Changing a minibinder against the Homburgvirus terminase small subunit

The target is the terminase small subunit from Homburgvirus: MPERPSDSDLVHVYTTVNELTNKNFTHLNQAKRALVHLKEIEDGTLPQEKRAQALEELSDSLLRLELNNRRLRSTTVKILSPKYEDKNTDTN

The starting minibinder is: MTLKEKVFFSELRSGSSIADILIETGNTEKGKEILNEMLDLFLQNPQLPSSPEAREERLKEFEEVAAKAKEFAGGDPEVKKKLKELIELFKQ

Backbone model:
Amino acid sequence: MPERPSDSDLVHVYTTVNELTNKNFTHLNQAKRALVHLKEIEDGTLPQEKRAQALEELSDSLLRLELNNRRLRSTTVKILSPKYEDKNTDTN
Amino acid sequence: MTLKEKVFFSELRSGSSIADILIETGNTEKGKEILNEMLDLFLQNPQLPSSPEAREERLKEFEEVAAKAKEFAGGDPEVKKKLKELIELFKQ
Repeated sequence: MPERPSDSDLVHVYTTVNELTNKNFTHLNQAKRALVHLKEIEDGTLPQEKRAQALEELSDSLLRLELNNRRLRSTTVKILSPKYEDKNTDTN
Repeated sequence: MTLKEKVFFSELRSGSSIADILIETGNTEKGKEILNEMLDLFLQNPQLPSSPEAREERLKEFEEVAAKAKEFAGGDPEVKKKLKELIELFKQ
């Protein structure tokens, strides 16, 4: 049976995708910052004592990215399915 | 842009960025897995913009992902194949 979303369902789906996408970029930026710190430790700009904290931040952000990406992917698979009715979002 | 088009390109940006950071941090197999799953989703559910300008814009994004795939993981042949197929589809 084809899935036919209600207007309420569409608002929820759009909001969920936006929230998960924003969370992905938040976690991505945290991971990138941790990588910069690790590079600065390697080149002597930051002290070695900061390495454990940077590694923990990197590990945590990567874990959150993987978990959040699975949630986003589950949602996008549903929306992109041919059974899901498309909607024009630009005007009208 | 429609809802599906927005979701498609949000997934493209998010998924490619996540895969890139995973590969950069040594999680190469996980990064390849994310790219392959994303590209399979796109090939099974292509969201071809009707505007030639929008198609050109999306081709640029795919070419950026392809360039990064050449840089990381020795240019995974599965990812390269799927990206080539998707690019050809958008050039129709």

All structures and outcomes here are computed predictions, untested by experiment.

The first design makes two changes in the binder's first helix, Ser14Asn and Gly15Ser. Ser14 hydrogen-bonds to the target's Asn24, while Gly15 has no lasting contact. The pair ranks better and becomes the working design. Asn14 keeps that bond and adds the target's Asn69, and Ser15 bonds to its Arg73. Both seem to suit this polar patch, though their contributions cannot be separated.

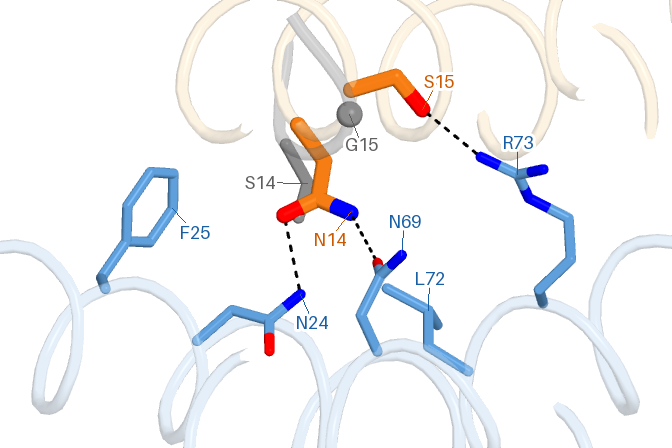
Ser14Asn and Gly15Ser near the target's Asn24, Asn69 and Arg73, with old side chains gray, new ones orange and target residues blue. Dashes in these pictures mark polar contacts in a single prediction; the description keeps to bonds found in a majority of the models.

Next come Leu3Tyr and Ser17Ile. Leu3 rests on the target's Tyr14, and Ser17 grazes its Leu28. Together they are predicted to weaken binding and are dropped. Tyr3 spreads onto the target's Leu10, Val11, Lys87 and Thr89, and Ile17 meets its Phe25 and Leu28. The binder's Asn14 trades Asn69 for Thr21, but the contacts offer no clear explanation.

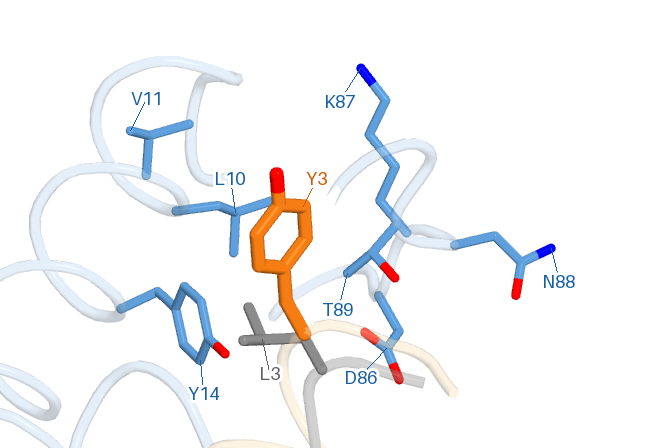
Leu3Tyr beside the target's Leu10, Val11, Tyr14 and Lys87.

Glu11Phe replaces a first-helix residue that forms a salt bridge with the target's Arg73 and a hydrogen bond with its Thr76. The modelled interaction gets stronger, and the change is kept. The ring lies against Leu72, Arg73 and Thr76, so nonpolar packing may more than repay the lost polar bonds.

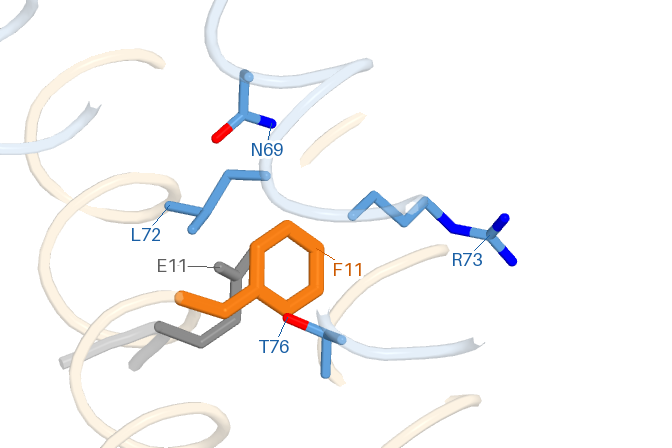
Glu11Phe with the target's Leu72, Arg73 and Thr76.

Thr2Gln and Phe11Thr alter that ring and a residue near the binder's N-terminus that touches the target's Asn88. This design ranks far worse, so Phe11 stays. Gln2 finds no stable partner, and Thr11 bonds to the target's Thr76 but leaves Arg73. Either loss could be responsible.

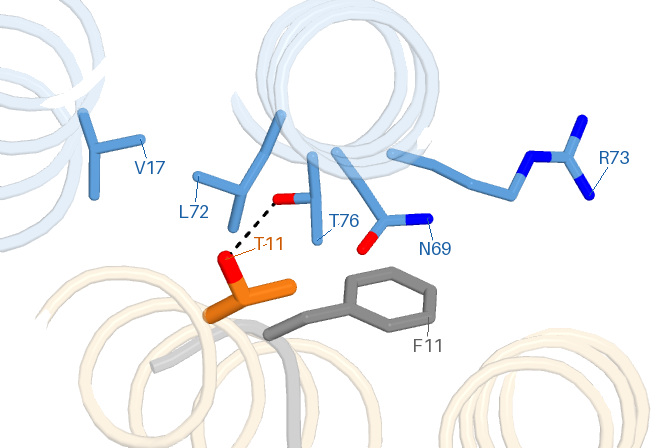
Phe11Thr with the target's Leu72, Arg73 and Thr76.

Farther along the first helix, Ile21Leu changes a residue seated against the target's Leu28 and Leu62. It is predicted to be harmful and is discarded. Leu21 keeps both partners and adds Ala31, but the binder's Glu24 slips off the target's Leu35. Isoleucine's branching may fit this greasy surface more closely.

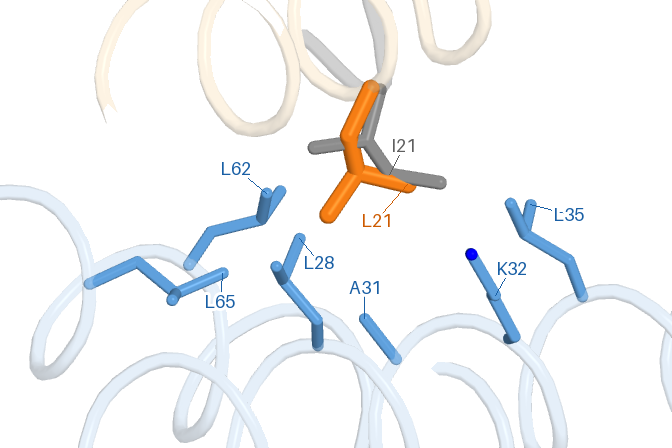
Ile21Leu among the target's Leu28, Ala31, Leu35 and Leu62.

Met1His is paired with Ser10Phe. The backbone of Met1 hydrogen-bonds to the target's Asp90, and Ser10 bonds to its Thr21. The result ranks worse, and neither is kept. His1 has no settled contact, while Phe10 lies on the target's Tyr14 and Val17, packing that perhaps cannot replace the missing bonds.

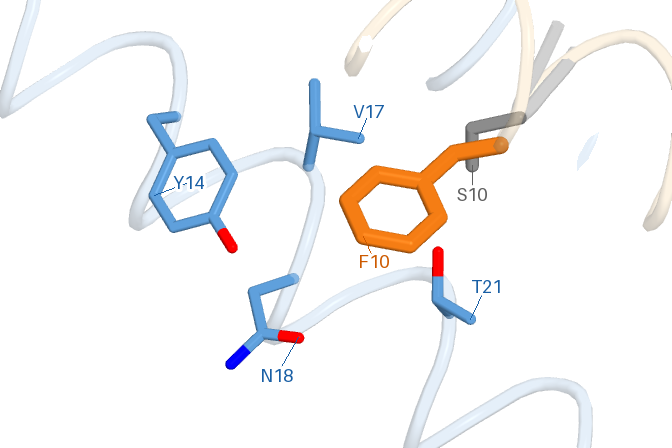
Ser10Phe near the target's Tyr14, Val17 and Thr21.

In the binder's second helix, Glu37Gln neutralizes an acid that only brushes the target's Arg73. Predicted binding weakens, so Glu37 remains. The glutamine is just as loosely in touch, which suggests that the negative charge matters, attracting arginine even without close contact.

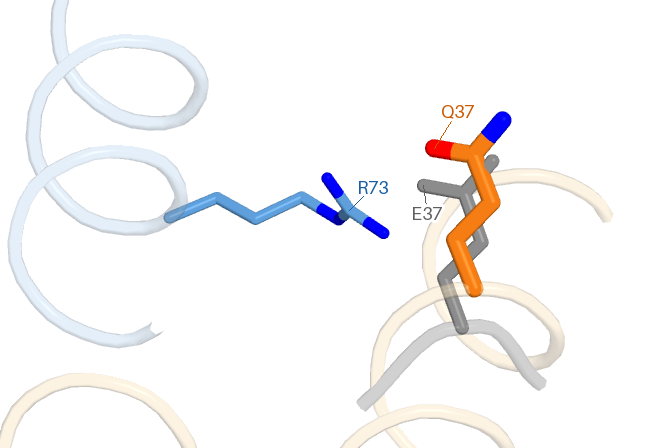
Glu37Gln and the target's Arg73.

Lys30Tyr, in the same helix, replaces a lysine lying against the target's Glu66 and near the like charge of its Arg70. The modelled interaction gets much weaker, and the change is rejected. Tyr30 touches and hydrogen-bonds to Glu66, but a neutral ring is probably a poor substitute for a positive charge beside that acid.

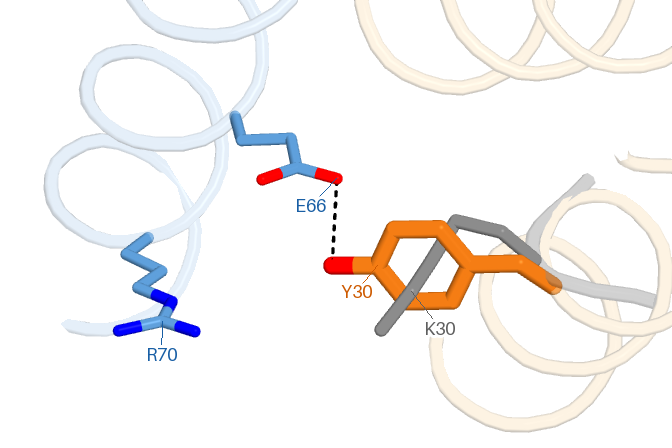
Lys30Tyr with the target's Glu66 and Arg70.

Phe11Asp exchanges the ring on the target's Leu72, Arg73 and Thr76 for a short acid. It ranks better and joins the working design. Asp11 restores the salt bridge to Arg73 and the hydrogen bond to Thr76 while still touching Leu72, and the binder's Ser15 regains its bond to Arg73. The original glutamate was also charged, so aspartate's shorter reach probably makes the better fit.

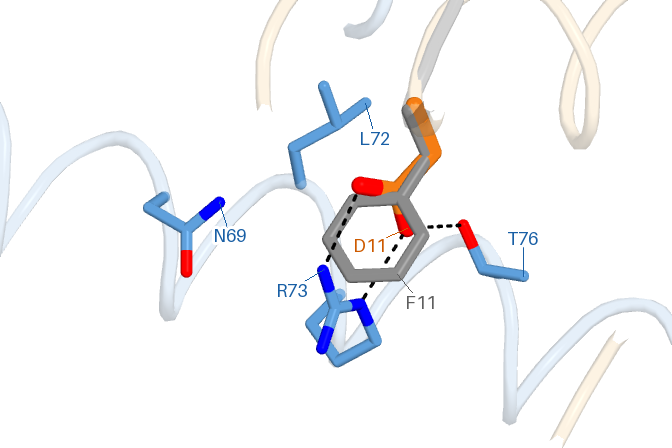
Phe11Asp with the target's Leu72, Arg73 and Thr76.

Ser15Met alters the serine that now hydrogen-bonds to the target's Asn69 and Arg73. The change is predicted to be very harmful and is set aside. Met15 leans on Arg73 but makes neither bond, and the binder's Ile34 loses the target's Asn69. The site appears to favor something small and polar.

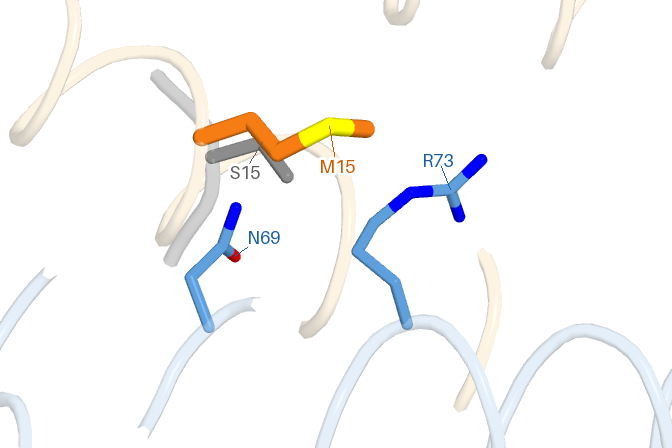
Ser15Met with the target's Asn69 and Arg73.

Leu3Tyr returns on its own, with Leu3 now resting on the target's Val13 and Tyr14. It ranks worse, leaving leucine in place. Tyr3 again reaches the target's Leu10, Val11, Lys87 and Thr89, but gives up Val13. Contact with that terminal loop may be worth less than a compact fit against the helix.

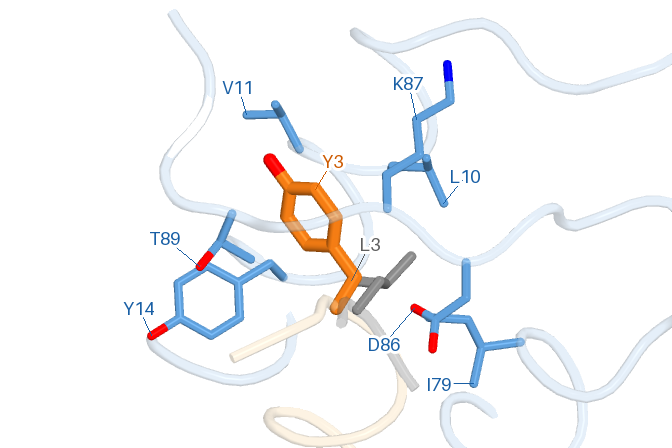
Leu3Tyr with the target's Leu10, Val11, Tyr14, Lys87 and Thr89.

Asp11Phe and Met38Leu change two residues on the target's Arg73: the salt-bridging aspartate and a second-helix methionine packed against it. The pair is predicted to weaken binding sharply and is not adopted. Phe11 touches the target's Leu72 and Arg73, Leu38 makes no steady contact, and the binder's Ser15 loses its bond to Arg73. Phenylalanine already ranked below aspartate, and losing the methionine may add to the cost.

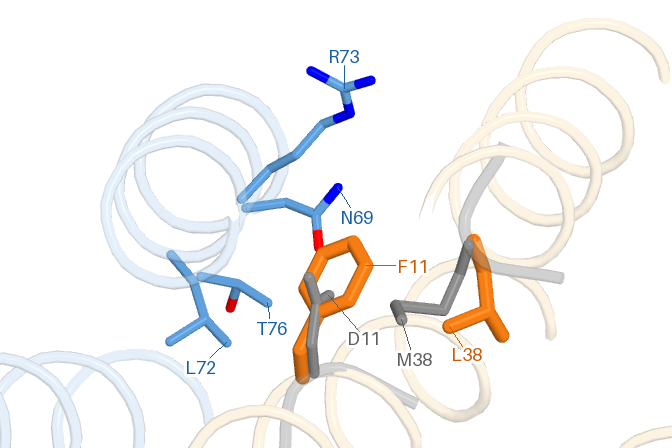
Asp11Phe and Met38Leu near the target's Leu72, Arg73 and Thr76.

Ile34His replaces a second-helix residue that sits on the target's Asn69 and whose backbone bonds to its Arg73. This ranks far worse, and Ile34 is retained. His34 hydrogen-bonds to Asn69, but the backbone bond disappears, as does the link from the binder's Ser15 to Asn69. The histidine may be displacing a more useful partner.

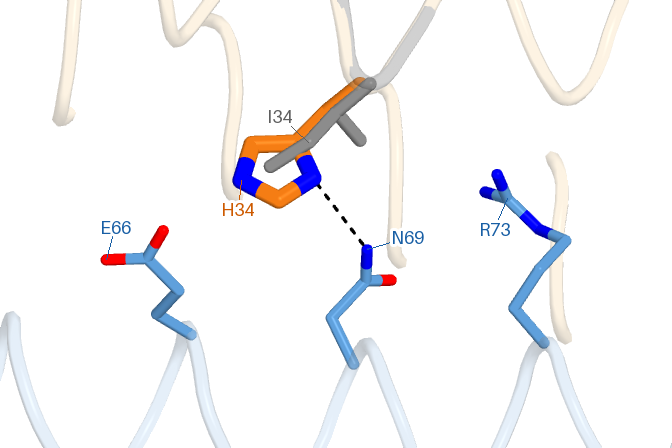
Ile34His with the target's Glu66, Asn69 and Arg73.

Asn27Trp falls in the loop between the binder's first two helices, where Asn27 just skims the target's Leu62. It is predicted to be very harmful and goes no further. The complex cannot be modelled with confidence, so there are no reliable contacts to explain why. A bulky ring might disturb the turn.

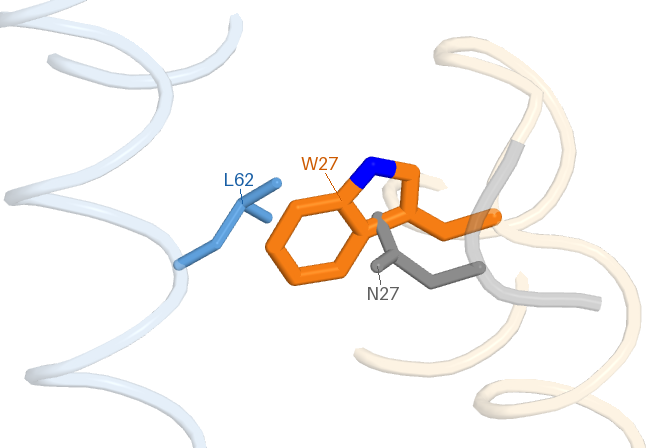
Asn27Trp and the target's Leu62.

Phe8Leu shrinks a first-helix side chain that covers the target's Thr76, Ile79 and Leu80. The change is predicted to be harmless, but with no gain the working design keeps Phe8. Leu8 loses Ile79 and holds on to the others, suggesting that an aromatic ring is not essential here.

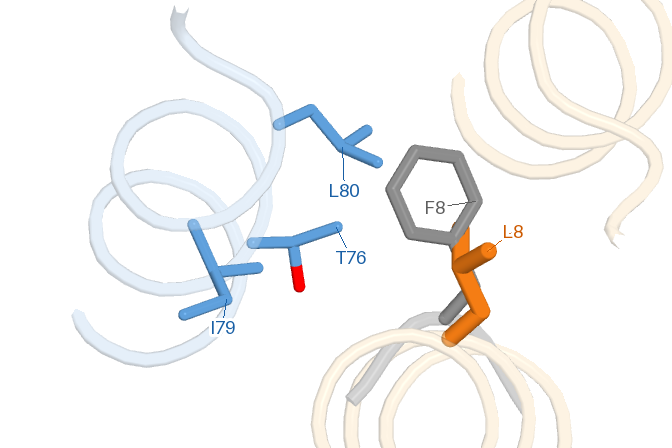
Phe8Leu with the target's Thr76, Ile79 and Leu80.

Phe8Gln changes the same residue, together with Ser10Asn, whose serine lightly touches the target's Val17 and Leu72. The modelled interaction gets weaker, so both are left out. Asn10 bonds to the target's Thr21, while Gln8 retains only Leu80. A polar group on that hydrophobic patch is a plausible cause, although neither change is tested alone.

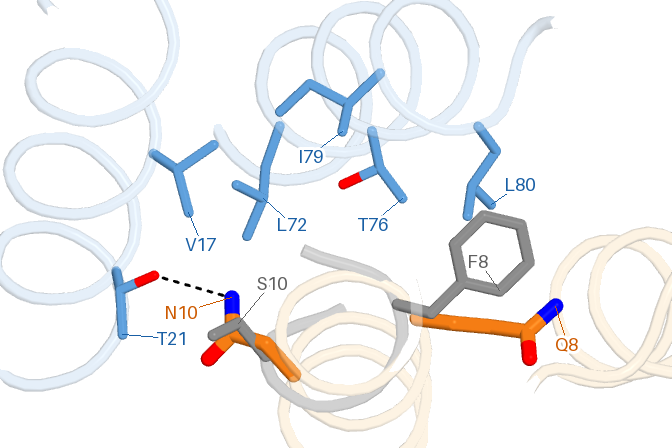
Phe8Gln and Ser10Asn near the target's Thr21, Thr76, Ile79 and Leu80.

Gln47Tyr alters a loop residue beyond the binder's second helix that has no regular contact with the target. It ranks worse and is not carried forward. Tyr47 gains packing against the target's Leu80, so the contacts do not account for the decline.

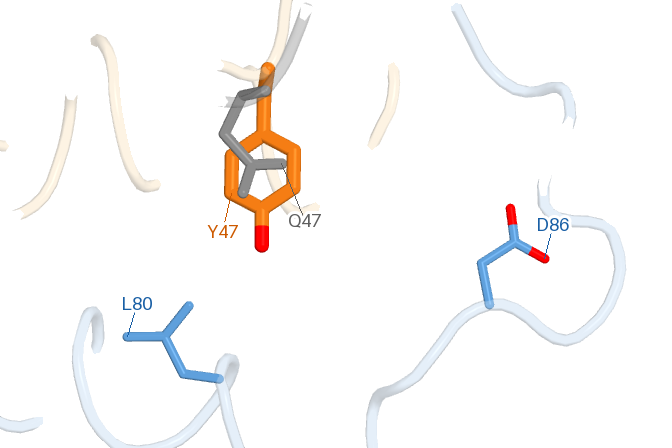
Gln47Tyr near the target's Leu80 and Asp86.

Glu24Phe and Met38Gln replace residues lying on the target's Leu35 and Arg73, respectively. The combination is predicted to weaken binding and is dropped. Both new side chains keep those partners, but the binder's Asp11 packs less against Arg73. That loosening could matter, as could removing an acid near the target's Lys39.

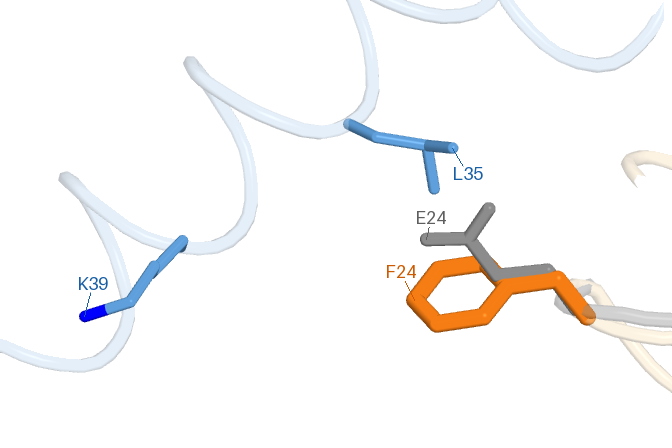
Glu24Phe with the target's Leu35 and Lys39.

Leu3Tyr is combined with Ser15Gly, changing the leucine on the target's Val13 and Tyr14 and the serine bonded to its Asn69 and Arg73. The design ranks far worse, and the working design stands. Tyr3 again extends to the target's terminal loop, while Gly15 hardly reaches Arg73. Leu3Tyr alone does less damage, so the serine's lost hydrogen bonds likely explain the extra drop.

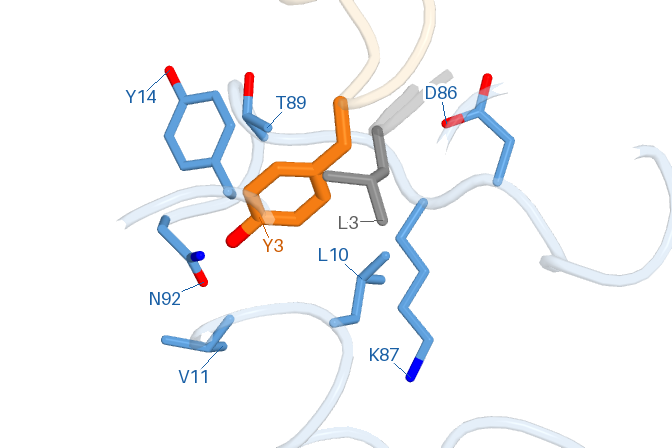
Leu3Tyr with the target's Leu10, Tyr14, Lys87 and Thr89.

The best design overall carries Glu11Asp, Ser14Asn and Gly15Ser. It ranks far better than the start and has a confidently predicted interface: MTLKEKVFFSDLRNSSSIADILIETGNTEKGKEILNEMLDLFLQNPQLPSSPEAREERLKEFEEVAAKAKEFAGGDPEVKKKLKELIELFKQ

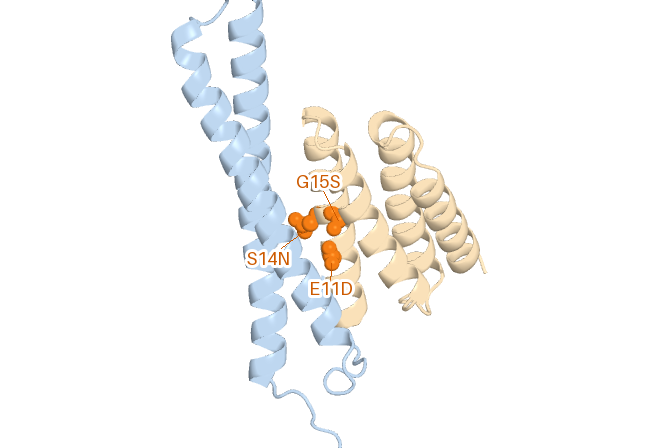
The final complex, with the target pale blue, the binder pale orange and side chains that differ from the start as orange spheres.

The predictions favor a binder with short polar side chains around the target's Asn69 and Arg73. Aspartate at binder position 11 pairs with Arg73 and bonds to Thr76, and serine at 15 bridges Asn69 and Arg73. Asparagine at 14, introduced only alongside that serine, reaches the target's Thr21 and Asn24. From the second helix, the models prefer isoleucine at 34 on Asn69, an acid at 37 near Arg73 and lysine at 30 beside Glu66. Methionine at 38 also rests on Arg73, though it is never changed alone.

On either side, the predictions favor well-fitted hydrophobic residues: leucine at binder position 3 on the target's Val13 and Tyr14, phenylalanine or leucine at 8 on Thr76 and Leu80, and isoleucine at 21 on Leu28 and Leu62. They argue against removing the charges at 30 and 37, disrupting the bonds of Ser15, and placing large rings at 3, 27 or 47, even where a ring adds contact with the target.